Reading a nanobody interface, one design at a time

The target is a bacterial DUF2203 family protein, or possibly one domain of it: MPRRHFTPKQANRTLPLVRRIAADILAAGDELRSLGETPPAESVQALRQRIRDLMDELESIGCSWRDWDFETGLVDFPARIDGRPVLLCWRSDEETITWYHTPEGGYAARRPIPADLL

The starting nanobody, numbered sequentially along its chain rather than by an antibody scheme: QVQLVESGGGLVQAGGSLRLSCAVSGRTSSIRRTGWFRQAPGKEREFVATIFVILQVPLYADSVKGRFTISRDTAKNMVFLQMNSLKIEDTALYYCAVRVKSGYSTYYDEDDYGYWGQGTQVTVSS

Every structure and outcome here is computed, and none comes from an assay.

Before we order Leu55Phe, is it predicted to hurt binding? Yes, predicted binding suffers. In the binder's CDR2, Leu55 rests against target Arg48, Ile51, Trp68 and Phe70. Phenylalanine keeps those partners and reaches Arg52 and Met55, but binder Thr28, Val53 and Tyr104 lose hydrogen bonds to the target. The bigger ring may nudge its neighbors out of place, so we keep the starting sequence as the working design.

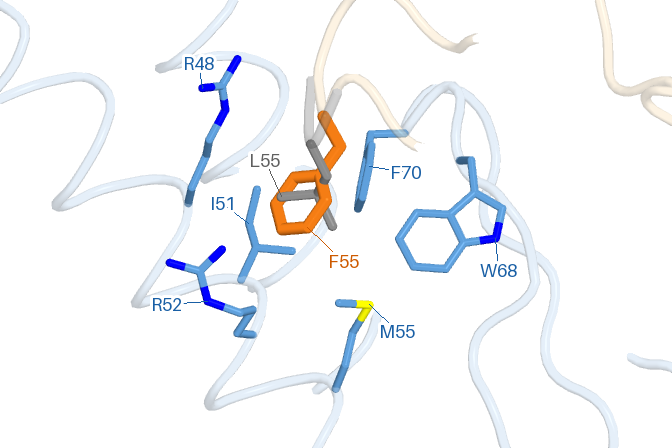
Leu55Phe beside target Arg48, Ile51, Trp68 and Phe70, with the old side chain gray, the new one orange and target residues blue. In every panel, a dashed line is a polar contact in that particular model; the text goes by what most predictions agree on, which may be fewer bonds.

Does Ser29Ala+Arg33Tyr+Ser102Tyr+Tyr104Phe do anything to predicted binding? Yes, it weakens it greatly, leaving no reliable pose. In CDR1, binder Ser29 had a backbone hydrogen bond to target Glu37, and binder Arg33 a salt bridge to target Asp69. In CDR3, Ser102 hydrogen-bonded to target Glu71, and Tyr104 to target Thr72 and Arg91. Losing a charge and a hydrogen-bonding ring hydroxyl could matter, but we cannot single out a cause.

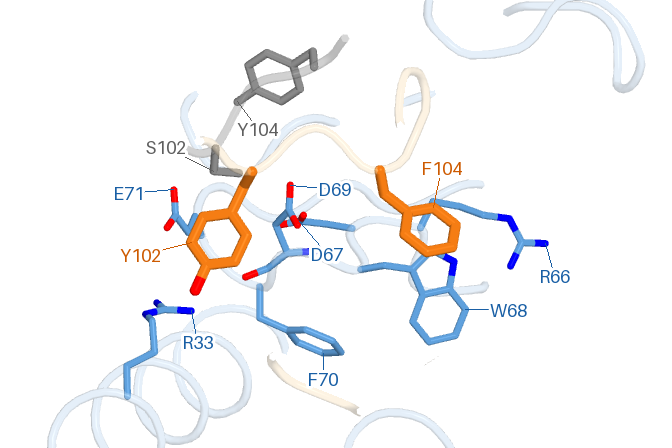
Tyr104Phe and Ser102Tyr, laid onto the earlier design's pose, near target Asp69, Phe70 and Glu71.

Would Leu55Ile+Val57Ile+Ser102Phe+Tyr104Phe count as affinity maturation? No, predicted affinity erodes badly, and the binder cannot be placed with confidence. The CDR2 mutations reshape side chains that lay against target Trp68. The CDR3 mutations remove hydroxyls from residues that bonded to target Glu71, Thr72 and Arg91. Those polar partners may be poorly served by phenylalanine, though any of the mutations could contribute.

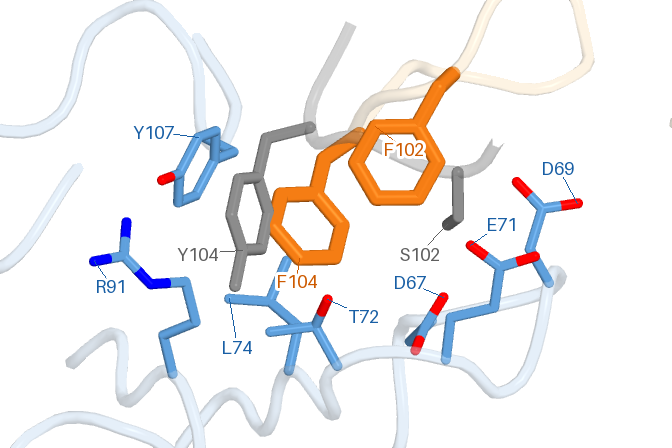
Tyr104Phe and Ser102Phe near target Glu71, Thr72, Arg91 and Tyr107.

Is the binder expected to bind better with Thr28Leu+Leu55Val+Tyr104Val? No, far worse, with no dependable pose. Leucine's side chain cannot supply the hydrogen bond that CDR1 Thr28 made to target Glu37. The valines shorten side chains that reached target Ile51 and Phe70 from position 55, and target Thr72 and Arg91 from position 104. The binder plausibly gives up too much at once.

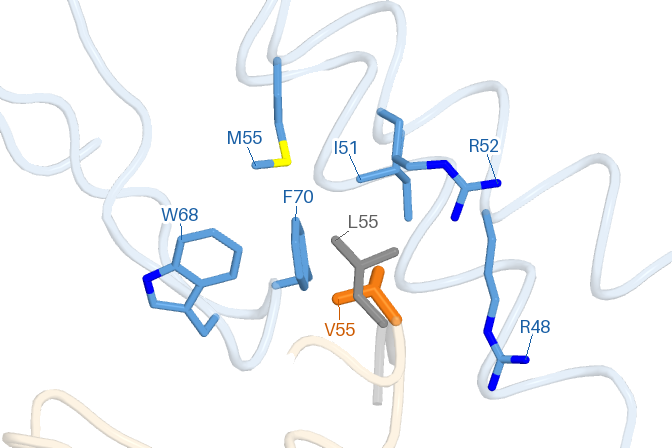
Leu55Val beside target Arg48, Ile51, Trp68 and Phe70.

Does Gln56Glu sacrifice predicted binding strength? No, strength improves in the model. Gln56 in CDR2 already lies against Arg48, on a target helix. Glutamate is nearly the same shape, so it keeps that contact while adding a salt bridge. With nothing else mutated, the complementary charge is the likely explanation. This becomes the working design.

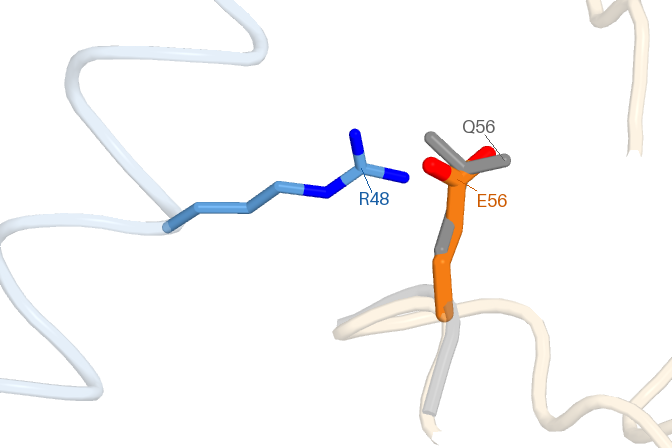
Gln56Glu beside target Arg48.

How would you rate Ser29Pro+Glu56Ile+Arg99Asp+Lys101Glu: helpful, harmful or neutral? It is predicted to hurt severely, and no trustworthy pose emerges. Isoleucine gives up the new salt bridge to target Arg48. In the working design, CDR3 Arg99 pairs with target Asp69 and Glu71, while binder Lys101 grazes Glu71, so making both acidic probably invites repulsion. Proline also constrains CDR1 where Ser29 just brushed target Glu37.

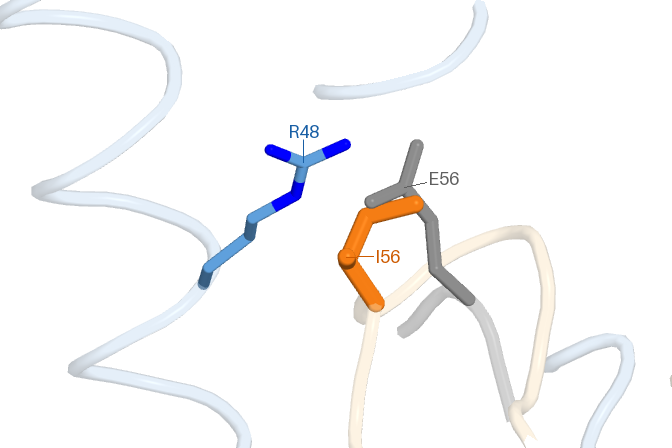
Glu56Ile beside target Arg48.

Should we expect Val57Thr to hurt binding? No, it is predicted to be essentially neutral. Threonine swaps one of valine's methyl groups for a hydroxyl and sits against target Trp68 just as valine did. Shape seems to be enough for this CDR2 contact. With no gain, the working design keeps Val57.

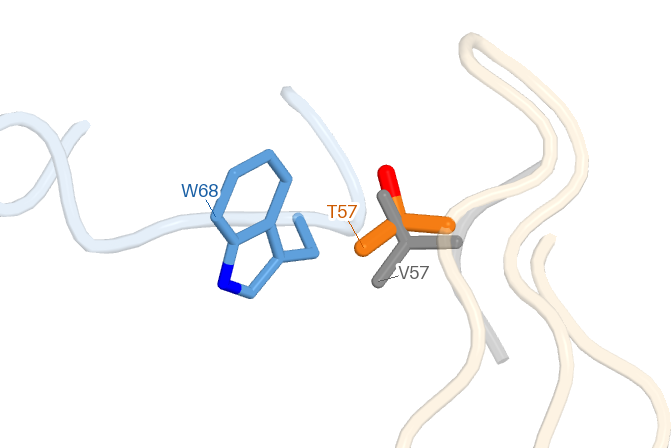
Val57Thr beside target Trp68.

Does Arg27Leu+Ser29Thr+Leu55Met+Val57Ile change predicted binding at all? Not really. In CDR1, position 27 loses a glancing contact with target Glu37 and position 29 keeps one. In CDR2, methionine holds on to target Arg48, Ile51 and Phe70 but leaves target Met55 and Trp68, while Ile57 touches Trp68 and adds Phe70. The hydrophobic contacts appear merely redistributed, and the working design stays as it is.

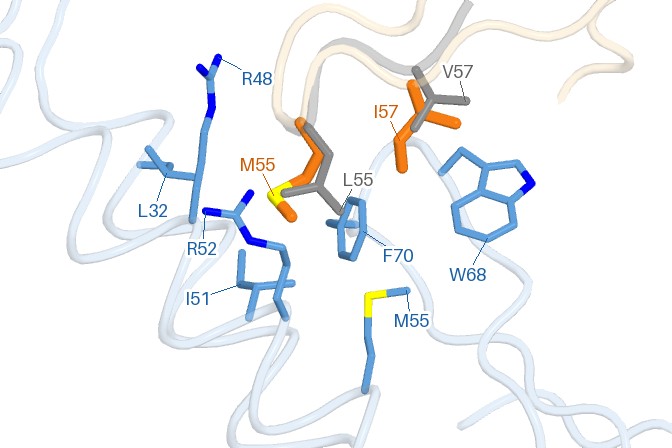
Leu55Met and Val57Ile among target Arg48, Ile51, Trp68 and Phe70.

Would Tyr104Trp be an affinity-maturing change? No, predicted affinity stays flat. In the working design, this CDR3 tyrosine only skims target Thr72, whereas tryptophan settles against target Asp67, Leu74 and Tyr107. That surface can evidently accommodate a large ring, but the contacts do not explain why nothing is gained. We keep the tyrosine.

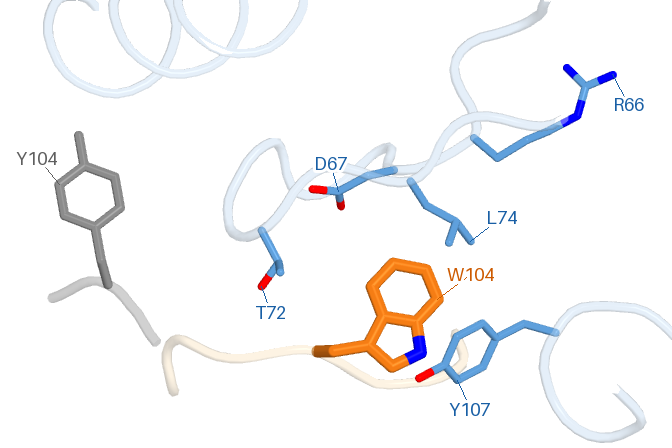
Tyr104Trp, with the old binder laid onto the new pose, near target Asp67, Thr72, Leu74 and Tyr107.

Does the model bind the target better with Arg32Tyr+Leu55Val+Lys101Arg+Tyr104Trp? No, much worse, and its placement becomes uncertain. CDR1 Arg32 had a salt bridge to target Glu71 that tyrosine cannot make, and valine has less reach toward target Ile51 and Phe70 than Leu55. Tyr104Trp was neutral alone, and Lys101Arg keeps the charge at a marginal contact, so suspicion falls on positions 32 and 55 without separating them.

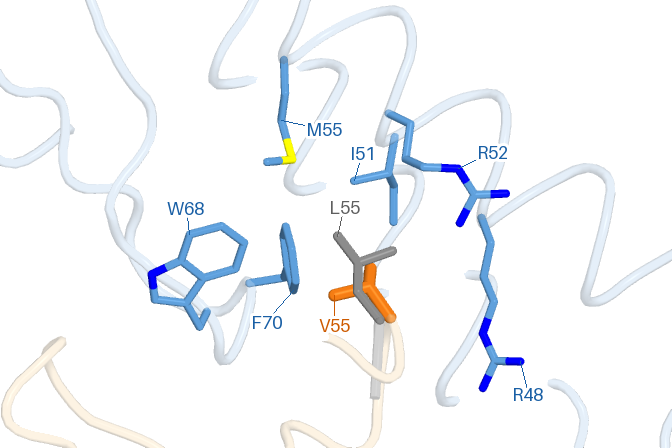
Leu55Val among target Arg48, Ile51, Met55, Trp68 and Phe70.

Does Ile54Leu+Arg99Asn+Tyr104Ser+Ser105Phe cost binding strength? No, predicted strength improves, and the pose shifts. In CDR2, Leu54 keeps target Leu32, Phe70 and the backbone hydrogen bond to Arg48, but leaves target Arg33. In CDR3, Asn99 gives up the salt bridges to target Asp69 and Glu71, and Ser104 only grazes Asp69. Position 105, previously without a lasting contact, now lays a ring against target Asp67, Thr72, Leu74 and Tyr107.

Elsewhere, binder Val53 loses its backbone bond to target Arg48, and binder Arg32 moves away from the like-charged target Arg33. The new ring and the eased repulsion may both help, but the credit belongs to the set, which becomes the working design.

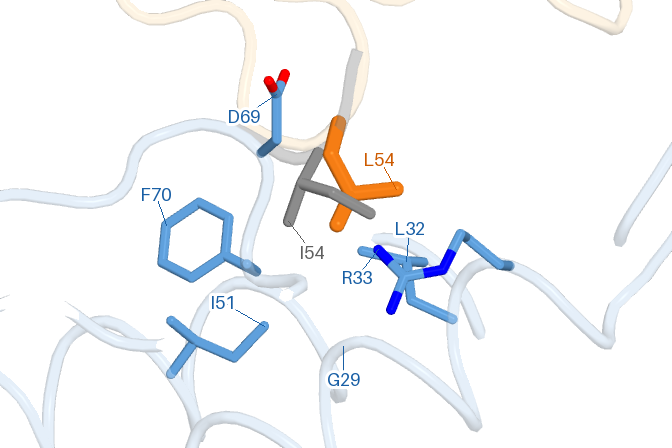
Ile54Leu near target Leu32, Arg33 and Phe70.

Is Val57Thr+Thr106Asp+Asp112Asn helpful, harmful or neutral? It is predicted to help. In CDR3, Thr106 hardly reached target Ala108, whereas aspartate nestles against target Gly106 and Tyr107 and hydrogen-bonds to the backbone of Tyr107 and Ala108. A carboxylate is well suited to accepting bonds from a loop's backbone amides. Thr57 stays on target Trp68, now joined by binder Leu59, and position 112 has no stable contact either way. Since Val57Thr was neutral earlier, Asp106 is the likeliest contributor, though it is not tested alone. We carry all three forward.

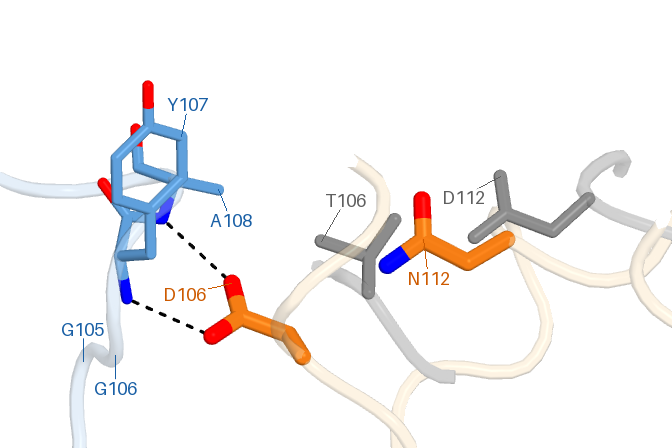
Thr106Asp and Asp112Asn, with target Gly105, Gly106, Tyr107 and Ala108.

Before Phe52Lys+Leu54Tyr+Leu59Met+Phe105Glu goes on an order sheet, do you expect it to hurt? Yes, predicted binding suffers heavily, and no convincing pose remains. Binder Phe52 lay on target Trp68 and Asp69, and binder Phe105 on the patch around target Leu74 and Tyr107. Charged replacements probably suit those packing roles poorly, especially glutamate near target Asp67. Leu54 and Leu59, which touched target Phe70 and Trp68 respectively, change too, so the blame cannot be divided.

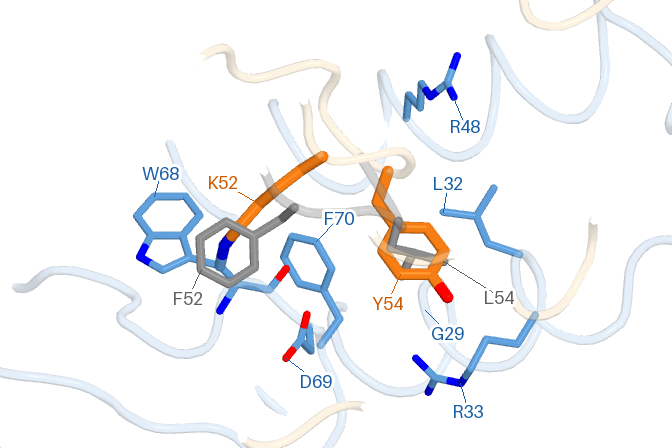
Leu54Tyr and Phe52Lys near target Leu32, Trp68, Asp69 and Phe70.

Does Phe52Leu+Leu54Phe+Glu56Asp+Leu59Phe affect predicted binding? Yes, it weakens it. Within CDR2, Leu52 keeps target Trp68 but loses Asp69, Phe54 adds target Gly29, and Phe59 stays on Trp68 while neighboring Thr57 comes off it. Asp56 scarcely reaches target Arg48, and that salt bridge disappears, suggesting that length matters as well as charge. New salt bridges from binder Arg32 and Arg33 to target Asp69, and a restored backbone bond from binder Val53, do not rescue the design.

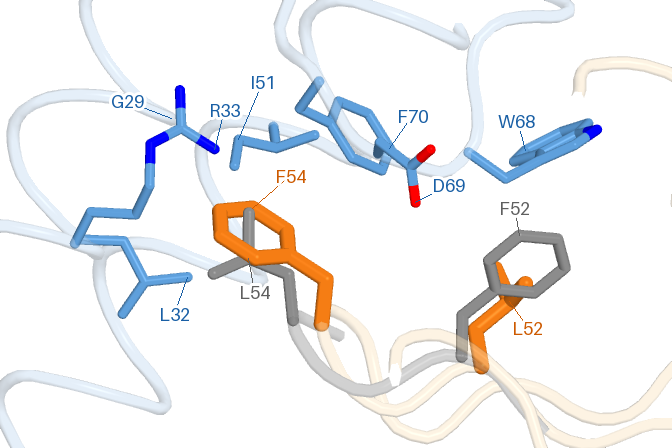
Leu54Phe and Phe52Leu near target Gly29, Leu32, Trp68, Asp69 and Phe70.

Would Ser30Gly+Thr34Val+Val53Phe+Gly114Asn mature affinity? No, predicted affinity erodes. Positions 30 and 34 in CDR1 and 114 in CDR3 make no sustained target contact before or after, and position 53 only brushes target Arg48. Yet binder Phe52, Leu59 and Phe105 lose touch with target Asp69, Trp68 and Arg91 respectively. Binder Arg33 gains a salt bridge to target Asp69, and binder Tyr107 bonds to the backbone of target Arg66 and Trp68. The effect may be indirect, through loop shape, but the contacts do not settle it.

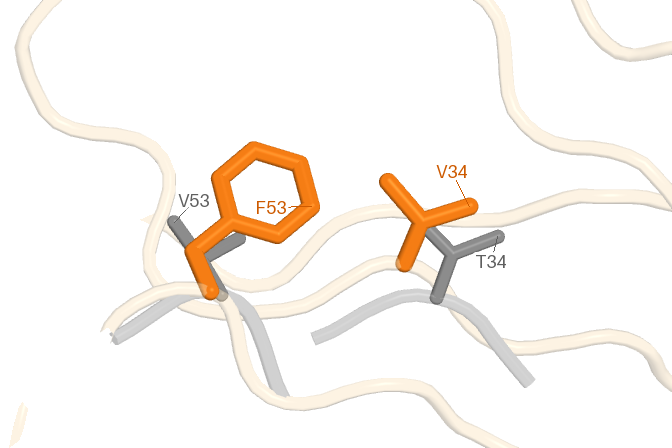
Val53Phe and Thr34Val, with no target residue close enough to be drawn.

Is binding predicted to be better with Arg32Phe+Leu59Ile+Asp106Gly? No, far worse. Phe32 touches target Asp69 and Glu71 but cannot keep arginine's salt bridge, Ile59 barely reaches target Trp68, and Gly106 lets go of the target loop that aspartate held. Binder Phe105 also loses target Asp67, and binder Arg72 comes near the like-charged target Arg48. Binder Ser102 gains a hydrogen bond to target Glu71, apparently too little to offset these losses.

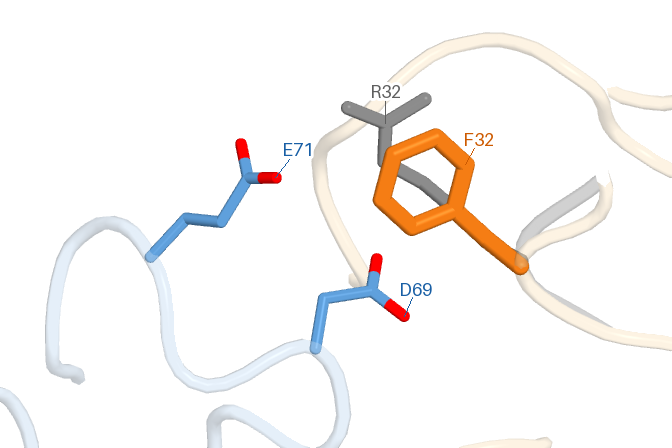
Arg32Phe beside target Asp69 and Glu71.

The best design overall is therefore the working design, carrying Ile54Leu+Gln56Glu+Val57Thr+Arg99Asn+Tyr104Ser+Ser105Phe+Thr106Asp+Asp112Asn. It is predicted to bind far better than the start, with a confidently modelled interface.

Its sequence is: QVQLVESGGGLVQAGGSLRLSCAVSGRTSSIRRTGWFRQAPGKEREFVATIFVLLETPLYADSVKGRFTISRDTAKNMVFLQMNSLKIEDTALYYCAVNVKSGSFDYYDEDNYGYWGQGTQVTVSS

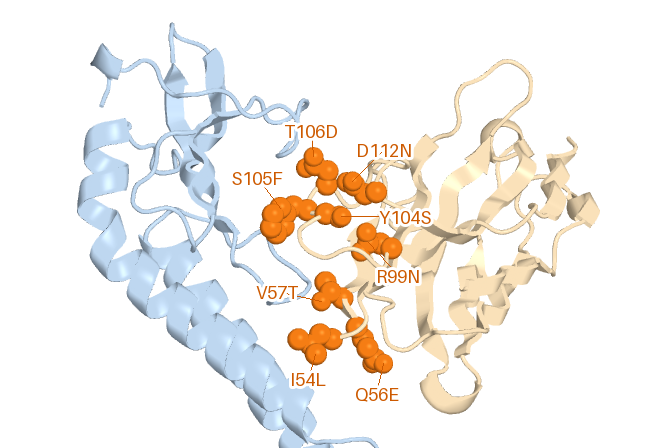
The whole final complex, with the target pale blue, the binder pale orange and side chains that differ from the start as orange spheres.

So what does this target want from a binder? In CDR2, the predictions favor a hydrophobic face: phenylalanine at 52 on target Trp68, leucine at 54 against target Leu32 and Phe70, and leucine at 55 against target Ile51 and Phe70. Valine or threonine at 57 and leucine at 59 complete the cover of Trp68. The clearest single preference is glutamate at 56, long enough to pair with target Arg48.

Beyond CDR2, the predictions favor arginine at 32 facing target Glu71, an aromatic ring at 105 over target Leu74 and Tyr107, and aspartate at 106 bonding to the backbone of target Tyr107 and Ala108. These preferences rest on grouped mutations and are less certain.

The predictions argue against phenylalanine at 55 and, more tentatively, against shortening positions 55 or 56, charging the ring positions 52 and 105, stripping the charges at 32 and 106, or placing acids opposite target Asp69 and Glu71. Above all, they favor additions that preserve the existing fit, since extra contacts alone do not reliably improve a design.